# Substitutions in a minibinder against ureidoglycolate hydrolase

The target was ureidoglycolate hydrolase from a Spirochaetota bacterium, possibly a single domain of the protein. The site lay mainly along a strand and helix near its C-terminus, with a loop from earlier in the chain alongside.

Target sequence: METKALKCVTADKDNIGDYGTLVFTDNKTPGYESKEFSFWNRLGEMALSETASVCLVESHKTDRLTSSVFERHLNTSETLIPTDDIVIIIALPGKNGNKEPDWDTVKAFRIKKGDAIILSKEVWHYAPMAVNGTVRTFVVFNTNTPEKDNVSLDSQELYSFIYEVEL

Starting binder, 79 residues: MAEVVRRLIEAAENPDNFEDALVDFVVELFAALRNGDAAAYDEYRALRRRAERENGFDPRDREQFIALLREFLAWLERQ

The two are predicted to dock like this:
Amino acid sequence: METKALKCVTADKDNIGDYGTLVFTDNKTPGYESKEFSFWNRLGEMALSETASVCLVESHKTDRLTSSVFERHLNTSETLIPTDDIVIIIALPGKNGNKEPDWDTVKAFRIKKGDAIILSKEVWHYAPMAVNGTVRTFVVFNTNTPEKDNVSLDSQELYSFIYEVEL
Amino acid sequence: MAEVVRRLIEAAENPDNFEDALVDFVVELFAALRNGDAAAYDEYRALRRRAERENGFDPRDREQFIALLREFLAWLERQ
């Protein structure tokens, strides 16, 4: 069984590309400002086909950041709003009708506390991983996605390899 | 489990689009393994690891995939 190293990169507007939309405020002027608050409108938009649900993933820090499971959703984008830094492994759709990811596109992104990411439809991903300790990540996507719009696979089962993220 | 493996062997012997269907075959196999006996899961993985060491097992090679499943089926039938 092989372990493939993934060097983690901090997600930014230039490197997120087709993986999704980074939600951030750095160097953006608020659309409204007062002494009580600032408001940034339309930092990103979700592709949804029905009512969305707000869900939560609680990730626990582990000794090694390893994963081999990938999931995708055909009918919904997926927004992750972490309460602290997370790492997420993401891959673009594969050429075989997206039955598996394009393994040449697998990347590990660190999403900074205060940012969020909107994963594009059909993009392969899994649970966010903790960096600084237990982290709670709010997740928004179509209602019933886990039950009705989820395809899952495991690189270890398919091809006898796993990923390990290097921070 | 043996019935699932027999069906997968039969399906994999069809030459049409094996590479495109491989993911479906593996997903079905491991779904059955997870619902079944842990000893069967461990044995399949052990057989696969041996094939990788000895022959550089390529799951995209139809003959190698079938050969592995036949070896696993033989083990299942002895249980």

All structures and binding changes here were computed, and none was measured.

Initially, the binder's second helix placed Asp20, Val23 and Asp24 against target Lys99, with Val26, Phe30 and Arg34 reaching target Glu157. From the third helix, Arg48 hydrogen-bonded to target Ser160 and the backbone of Glu157 and Leu158. Binder loop residues Pro59 and Arg60 rested on target Tyr159. Every substitution below was in the binder, and each variant was compared with its parent, the best design up to that point.

## Arg48Trp and Arg60Gly

With Arg48Trp and Arg60Gly, predicted affinity fell sharply, and no reliable complex emerged. Tryptophan probably could not reproduce Arg48's hydrogen bonds to the target backbone and Ser160, while glycine had no side chain to lay against target Tyr159.

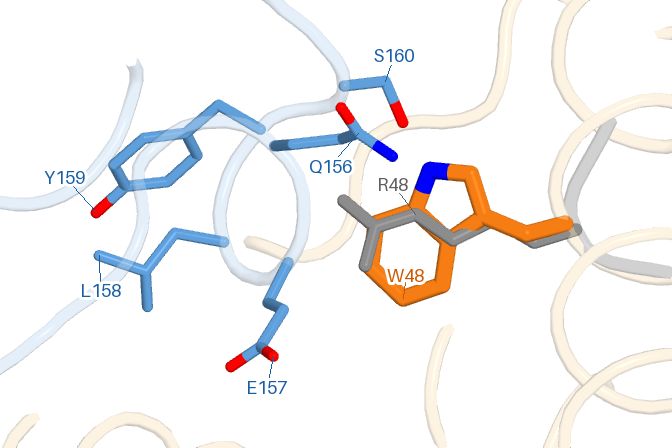
Arg48Trp laid onto the parent's pose, with the old side chain gray, the new one orange and target Gln156 through Ser160 blue. Each close-up shows one of several predicted models, with close polar atoms joined by dashes; the discussion ignores those that don't recur across predictions.

## Ala38Pro and Arg60Leu

The variant carrying Ala38Pro and Arg60Leu ranked about level with the parent and was not kept. Position 38, in the third helix, made no lasting contact either way. Leu60 lost arginine's hydrogen bond to target Tyr159 and only grazed that residue. The binder also shifted, and new packing against target Val151, Leu153 and Leu158 may have offset its losses.

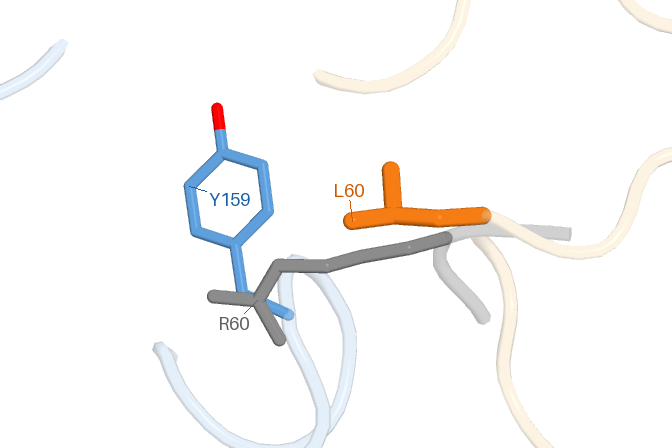
Arg60Leu beside target Tyr159, with the old binder laid onto the new pose.

## Val23Ile and Arg45Ser

Predicted affinity rose with Val23Ile and Arg45Ser, and this variant became the parent. Like valine, the larger Ile23 touched target Lys99, Glu100 and Leu158, while position 45 in the third helix stayed marginal.

The pose shifted, bringing binder Leu22, Val26 and Val27 against target Leu158, Leu153 and Val151, respectively. Binder Asp20 lost its backbone hydrogen bond to target Lys99, and binder Phe30 and Arg34 left target Glu157. Better hydrophobic burial may have helped, although similar packing had brought the previous variant no net gain. Neither substitution could be credited alone.

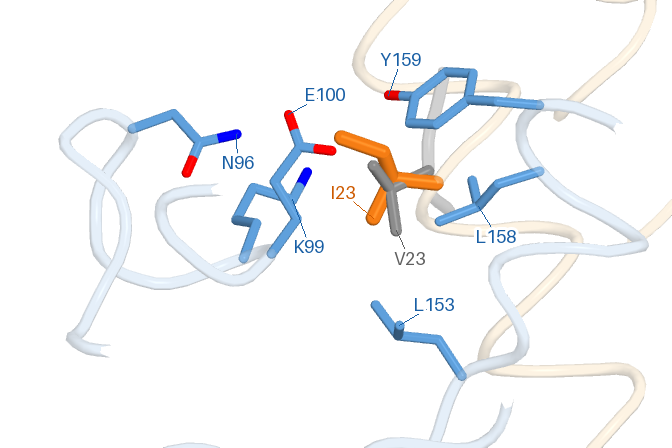
Val23Ile near target Lys99, Glu100 and Leu158.

## Val27Ser and Tyr44Phe

Val27Ser with Tyr44Phe scored far below the parent and could not be placed with confidence. Val27 had covered target Val151 and Leu153, a nonpolar patch that a small hydroxyl side chain would probably suit poorly. Tyr44, in the third helix, had only brushed target Glu157.

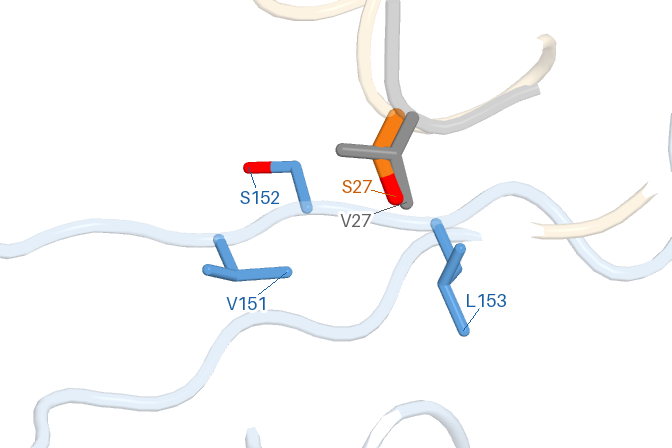
Val27Ser beside target Val151, Ser152 and Leu153.

## Val26His and Pro59Leu

Combining Val26His and Pro59Leu gave a far lower rank and no dependable pose. Val26 had nestled among target Leu153, Glu157 and Leu158, where histidine may have been too large and polar. Replacing Pro59, which lay against target Tyr159, may also have loosened the binder's loop.

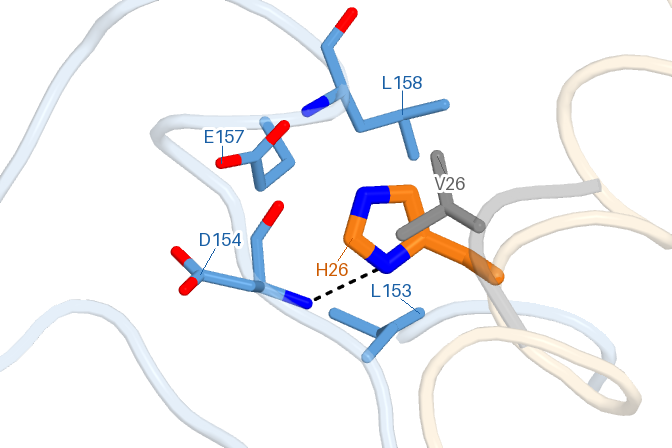
Val26His among target Leu153, Glu157 and Leu158.

## Arg48Lys and Arg60Trp

Arg48Lys plus Arg60Trp was far inferior by the score, with no trustworthy pose. In this parent, Arg48 hydrogen-bonded to target Ser160 and the backbone of Gln156 and Glu157, and formed a salt bridge with Glu157. Lysine kept the charge but probably could not reach all those partners without arginine's branched guanidinium group. Bulky Trp60 may also have fitted poorly beside target Tyr159.

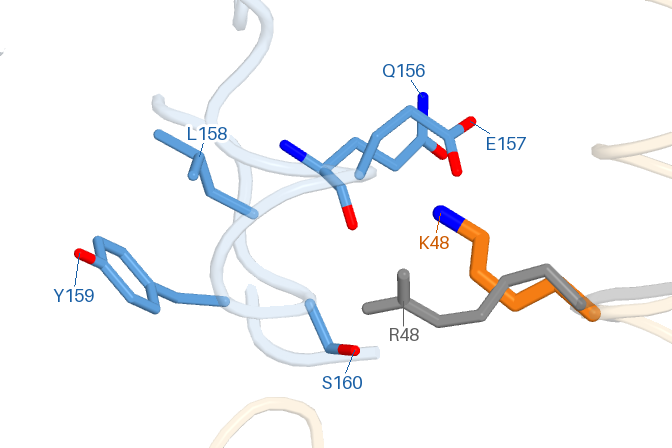
Arg48Lys laid onto the parent's pose near target Gln156, Glu157 and Ser160.

## Arg48Thr and Pro59Asn

Predicted affinity fell steeply with Arg48Thr and Pro59Asn, and the binder's placement was uncertain. Short, neutral threonine presumably could not reach Arg48's partners, and asparagine replaced the proline ring that had met target Tyr159.

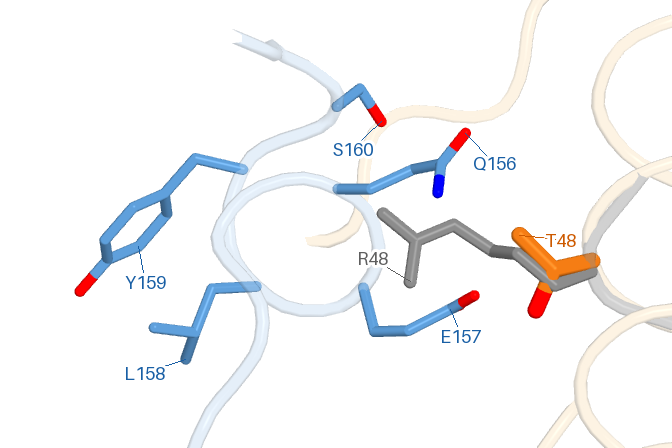
Arg48Thr overlaid on the parent's pose beside target Gln156 through Ser160.

## Val26Tyr and Arg49Tyr

Val26Tyr together with Arg49Tyr ranked far lower, yielding no convincing complex. An aromatic ring may have crowded valine's space between target Leu153 and Leu158. The other tyrosine removed the charge with which Arg49, in the third helix, had paired with target Glu157.

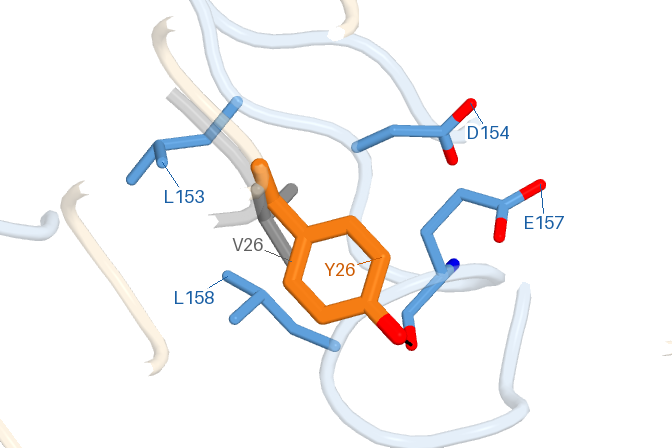
Val26Tyr near target Leu153, Glu157 and Leu158.

## Ile23Val and Arg34Lys

The Ile23Val and Arg34Lys variant scored below the parent. Val23 kept the same target partners with less bulk. Lys34 exchanged arginine's hydrogen bonds to the backbone of target Pro146 and Asn150 for a salt bridge with Glu157. Either thinner packing or that exchange could have caused the decline.

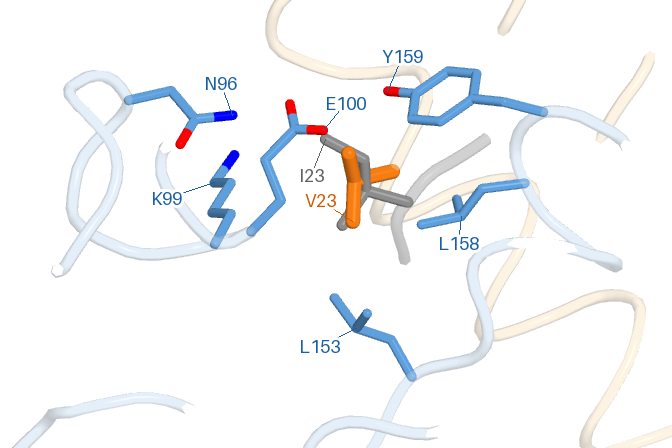
Ile23Val beside target Lys99, Glu100 and Leu158.

## Asp16Glu and Leu33Gly

Asp16Glu with Leu33Gly was superior by the score, and both were carried forward. Neither second-helix position touched the target consistently, before or after. Elsewhere, binder Arg60 gained a hydrogen bond to the backbone of target Leu158. The effect may have been indirect, as local contacts did not explain it and glycine usually destabilizes a helix.

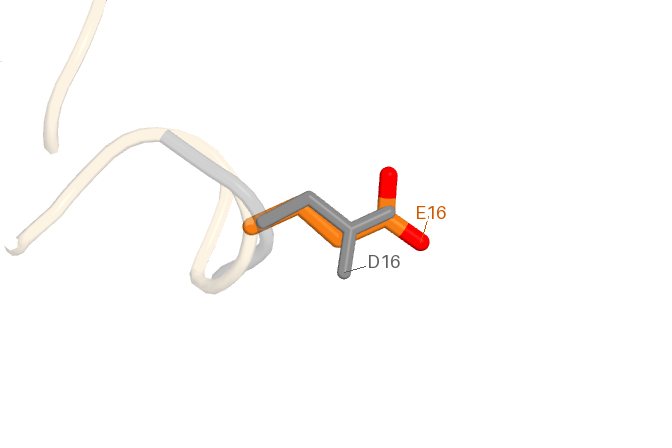
Asp16Glu, with no target residue close enough to draw.

## Ile23Val and Phe30Arg

A large fall in predicted affinity followed Ile23Val and Phe30Arg. Phe30 had lain against target Val69, Ser152 and Asp154. Arginine kept those partners and added contacts, including a hydrogen bond to Ser152 and salt bridges with Asp154 and Glu157. However, Val23 lost target Glu100, and binder Arg48 lost its own Glu157 salt bridge. The new ion pairs may not have repaid those losses and the cost of burying a charge.

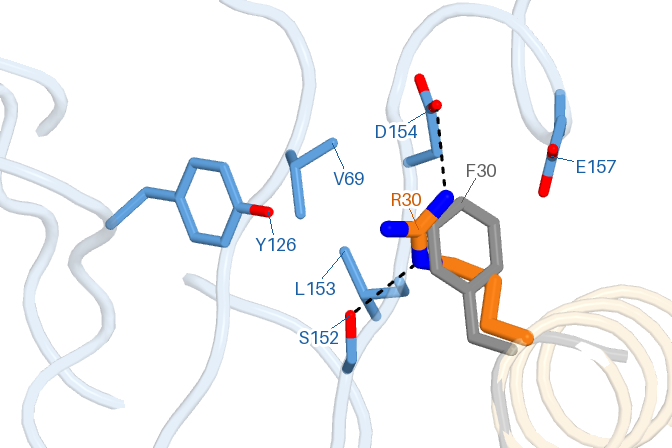
Phe30Arg among target Val69, Ser152, Asp154 and Glu157.

## Phe30Glu and Ala38Gln

Phe30Glu paired with Ala38Gln ranked lower than the parent. Glu30 lost the ring's contact with target Val69 and brought a negative charge close to Asp154, which was probably repulsive. Position 38 again made no lasting contact.

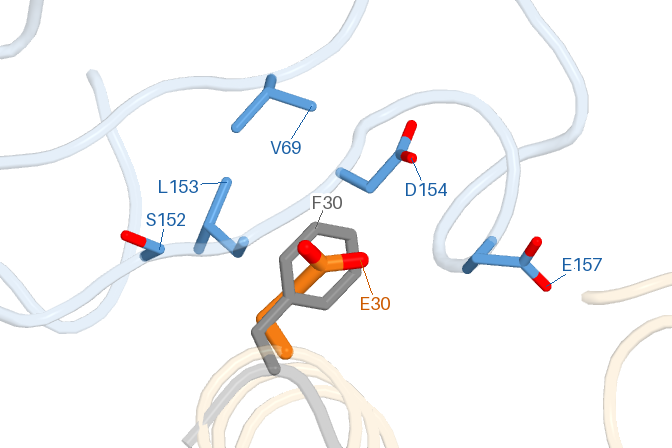
Phe30Glu near target Val69, Ser152 and Asp154.

## Val26Tyr and Tyr44Lys

With Val26Tyr and Tyr44Lys, the design scored far below its parent. Tyr26 hydrogen-bonded to the backbone of target Glu157 but lost Leu153. Lys44 formed a salt bridge with target Glu157, while binder Arg48's disappeared. The added polar contacts seemed a poor trade for the original fit.

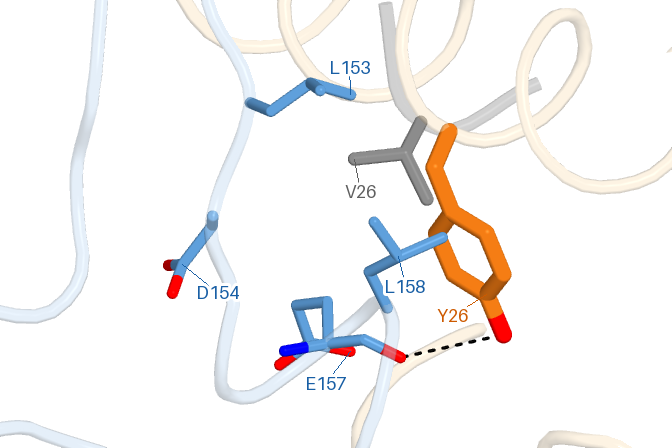
Val26Tyr beside target Leu153, Asp154, Glu157 and Leu158.

## Tyr44Ser and Arg60Leu

Tyr44Ser and Arg60Leu together were inferior by the score. Ser44 made no lasting contact, and Leu60 still touched target Tyr159 but lost the hydrogen bond to the Leu158 backbone. Binder Arg48 also lost its bond to target Gln156 and its salt bridge, which new hydrogen bonds from binder Tyr41 and Ser45 apparently did not make up for.

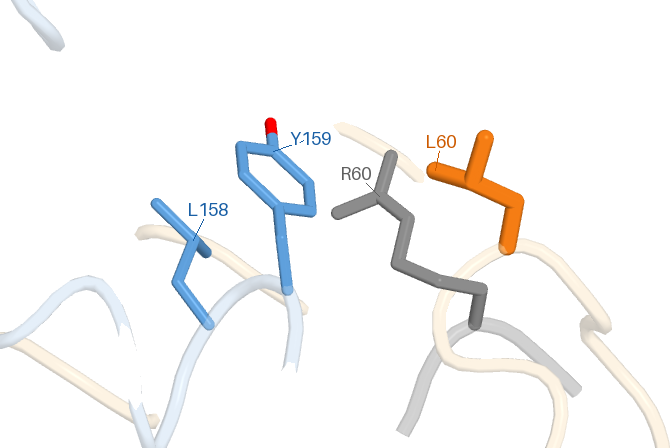
Arg60Leu next to target Leu158 and Tyr159.

## Val27Leu and Arg48Gln

For Val27Leu with Arg48Gln, predicted affinity fell a long way. Leu27 kept target Leu153 but lost Val151, suggesting that shape mattered as well as hydrophobicity. Gln48 still bonded to the backbone of target Gln156, but gave up the salt bridge and the hydrogen bonds to Glu157 and Ser160.

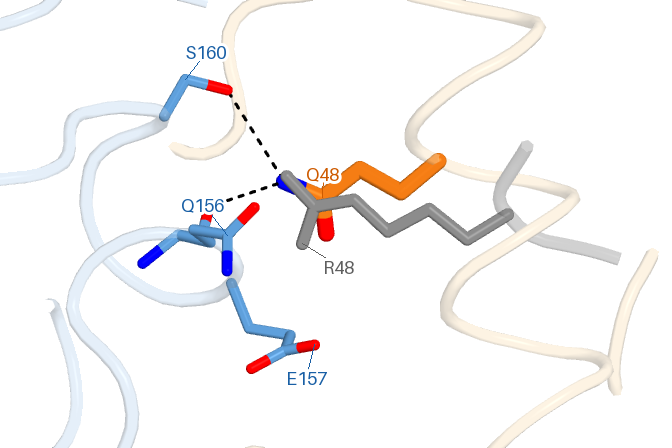
Arg48Gln near target Gln156, Glu157 and Ser160.

## Arg34Phe and Pro59Leu

The Arg34Phe and Pro59Leu variant ranked far lower. Phe34 lost arginine's contact with target Asn150, and Leu59 merely skimmed target Glu157 where proline had rested on Leu158. Binder Asp20, Phe30 and Arg48 also lost contacts, suggesting a disturbance across the interface.

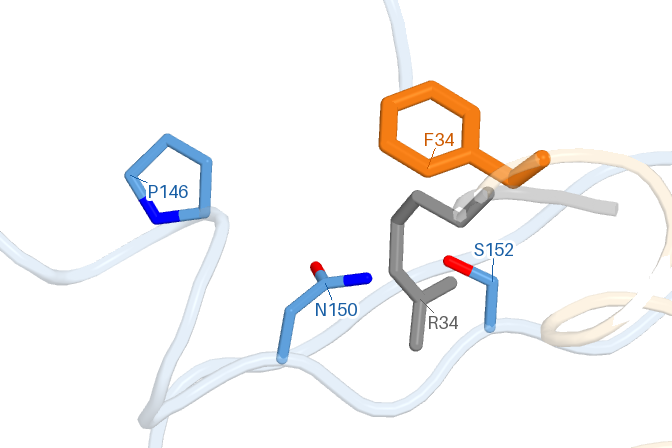
Arg34Phe beside target Pro146, Asn150 and Ser152.

## Glu19Arg and Arg48Leu

Glu19Arg with Arg48Leu scored far below the parent. Position 19 in the second helix, previously without a steady partner, gained a salt bridge with target Glu100. Leu48 hardly reached target Glu157 and made none of arginine's polar contacts, which was probably the greater effect.

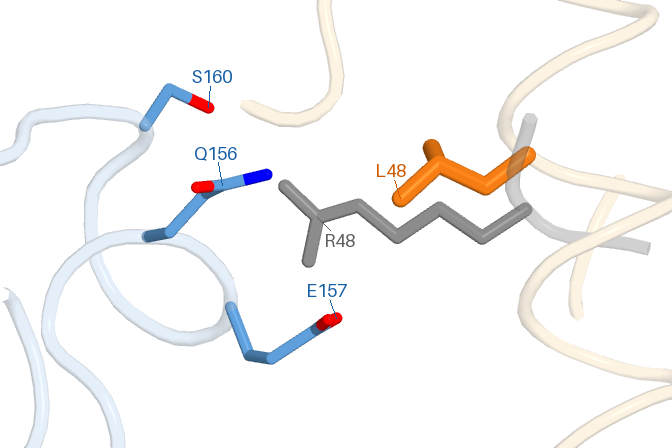
Arg48Leu near target Gln156, Glu157 and Ser160.

## The final design and what the predictions favored

The best design was the Asp16Glu and Leu33Gly variant, which had inherited Val23Ile and Arg45Ser. It ranked far higher than the start, and its interface was predicted with confidence.

Final sequence: MAEVVRRLIEAAENPENFEDALIDFVVELFAAGRNGDAAAYDEYSALRRRAERENGFDPRDREQFIALLREFLAWLERQ

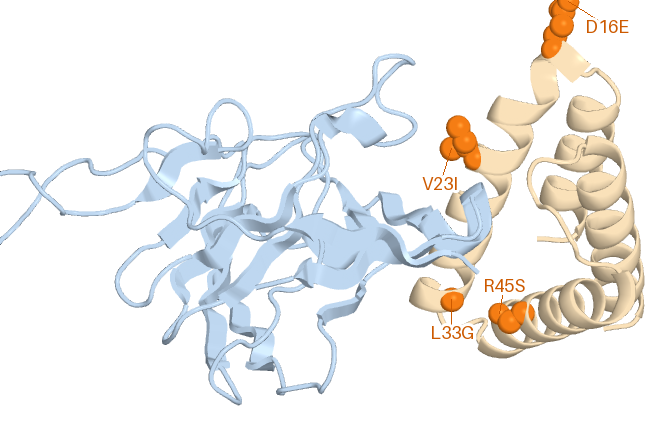
The final complex, with the target pale blue, the binder pale orange and side chains differing from the start as orange spheres.

Because substitutions came in pairs, preferences at single positions remained inferences. The predictions most consistently favored arginine at binder position 48, engaging the target's helix end at Gln156, Glu157 and Ser160. Every variant replacing it ranked far lower, even with lysine.

Along the second helix, they favored compact valines at 26 and 27 over target Val151, Leu153 and Leu158, isoleucine at 23 against target Lys99 and Glu100, and phenylalanine at 30 beside target Val69. Binder Asp20 and Asp24 paired with target Lys99 but were never varied. Binder Arg34, Pro59 and Arg60 held the edges, though leucine at 60 was tolerated once.

The changes to avoid, by these predictions, were bulky rings at 26, a polar or longer side chain at 27, either charge at 30, and new salt bridges to target Glu157 that came at Arg48's expense.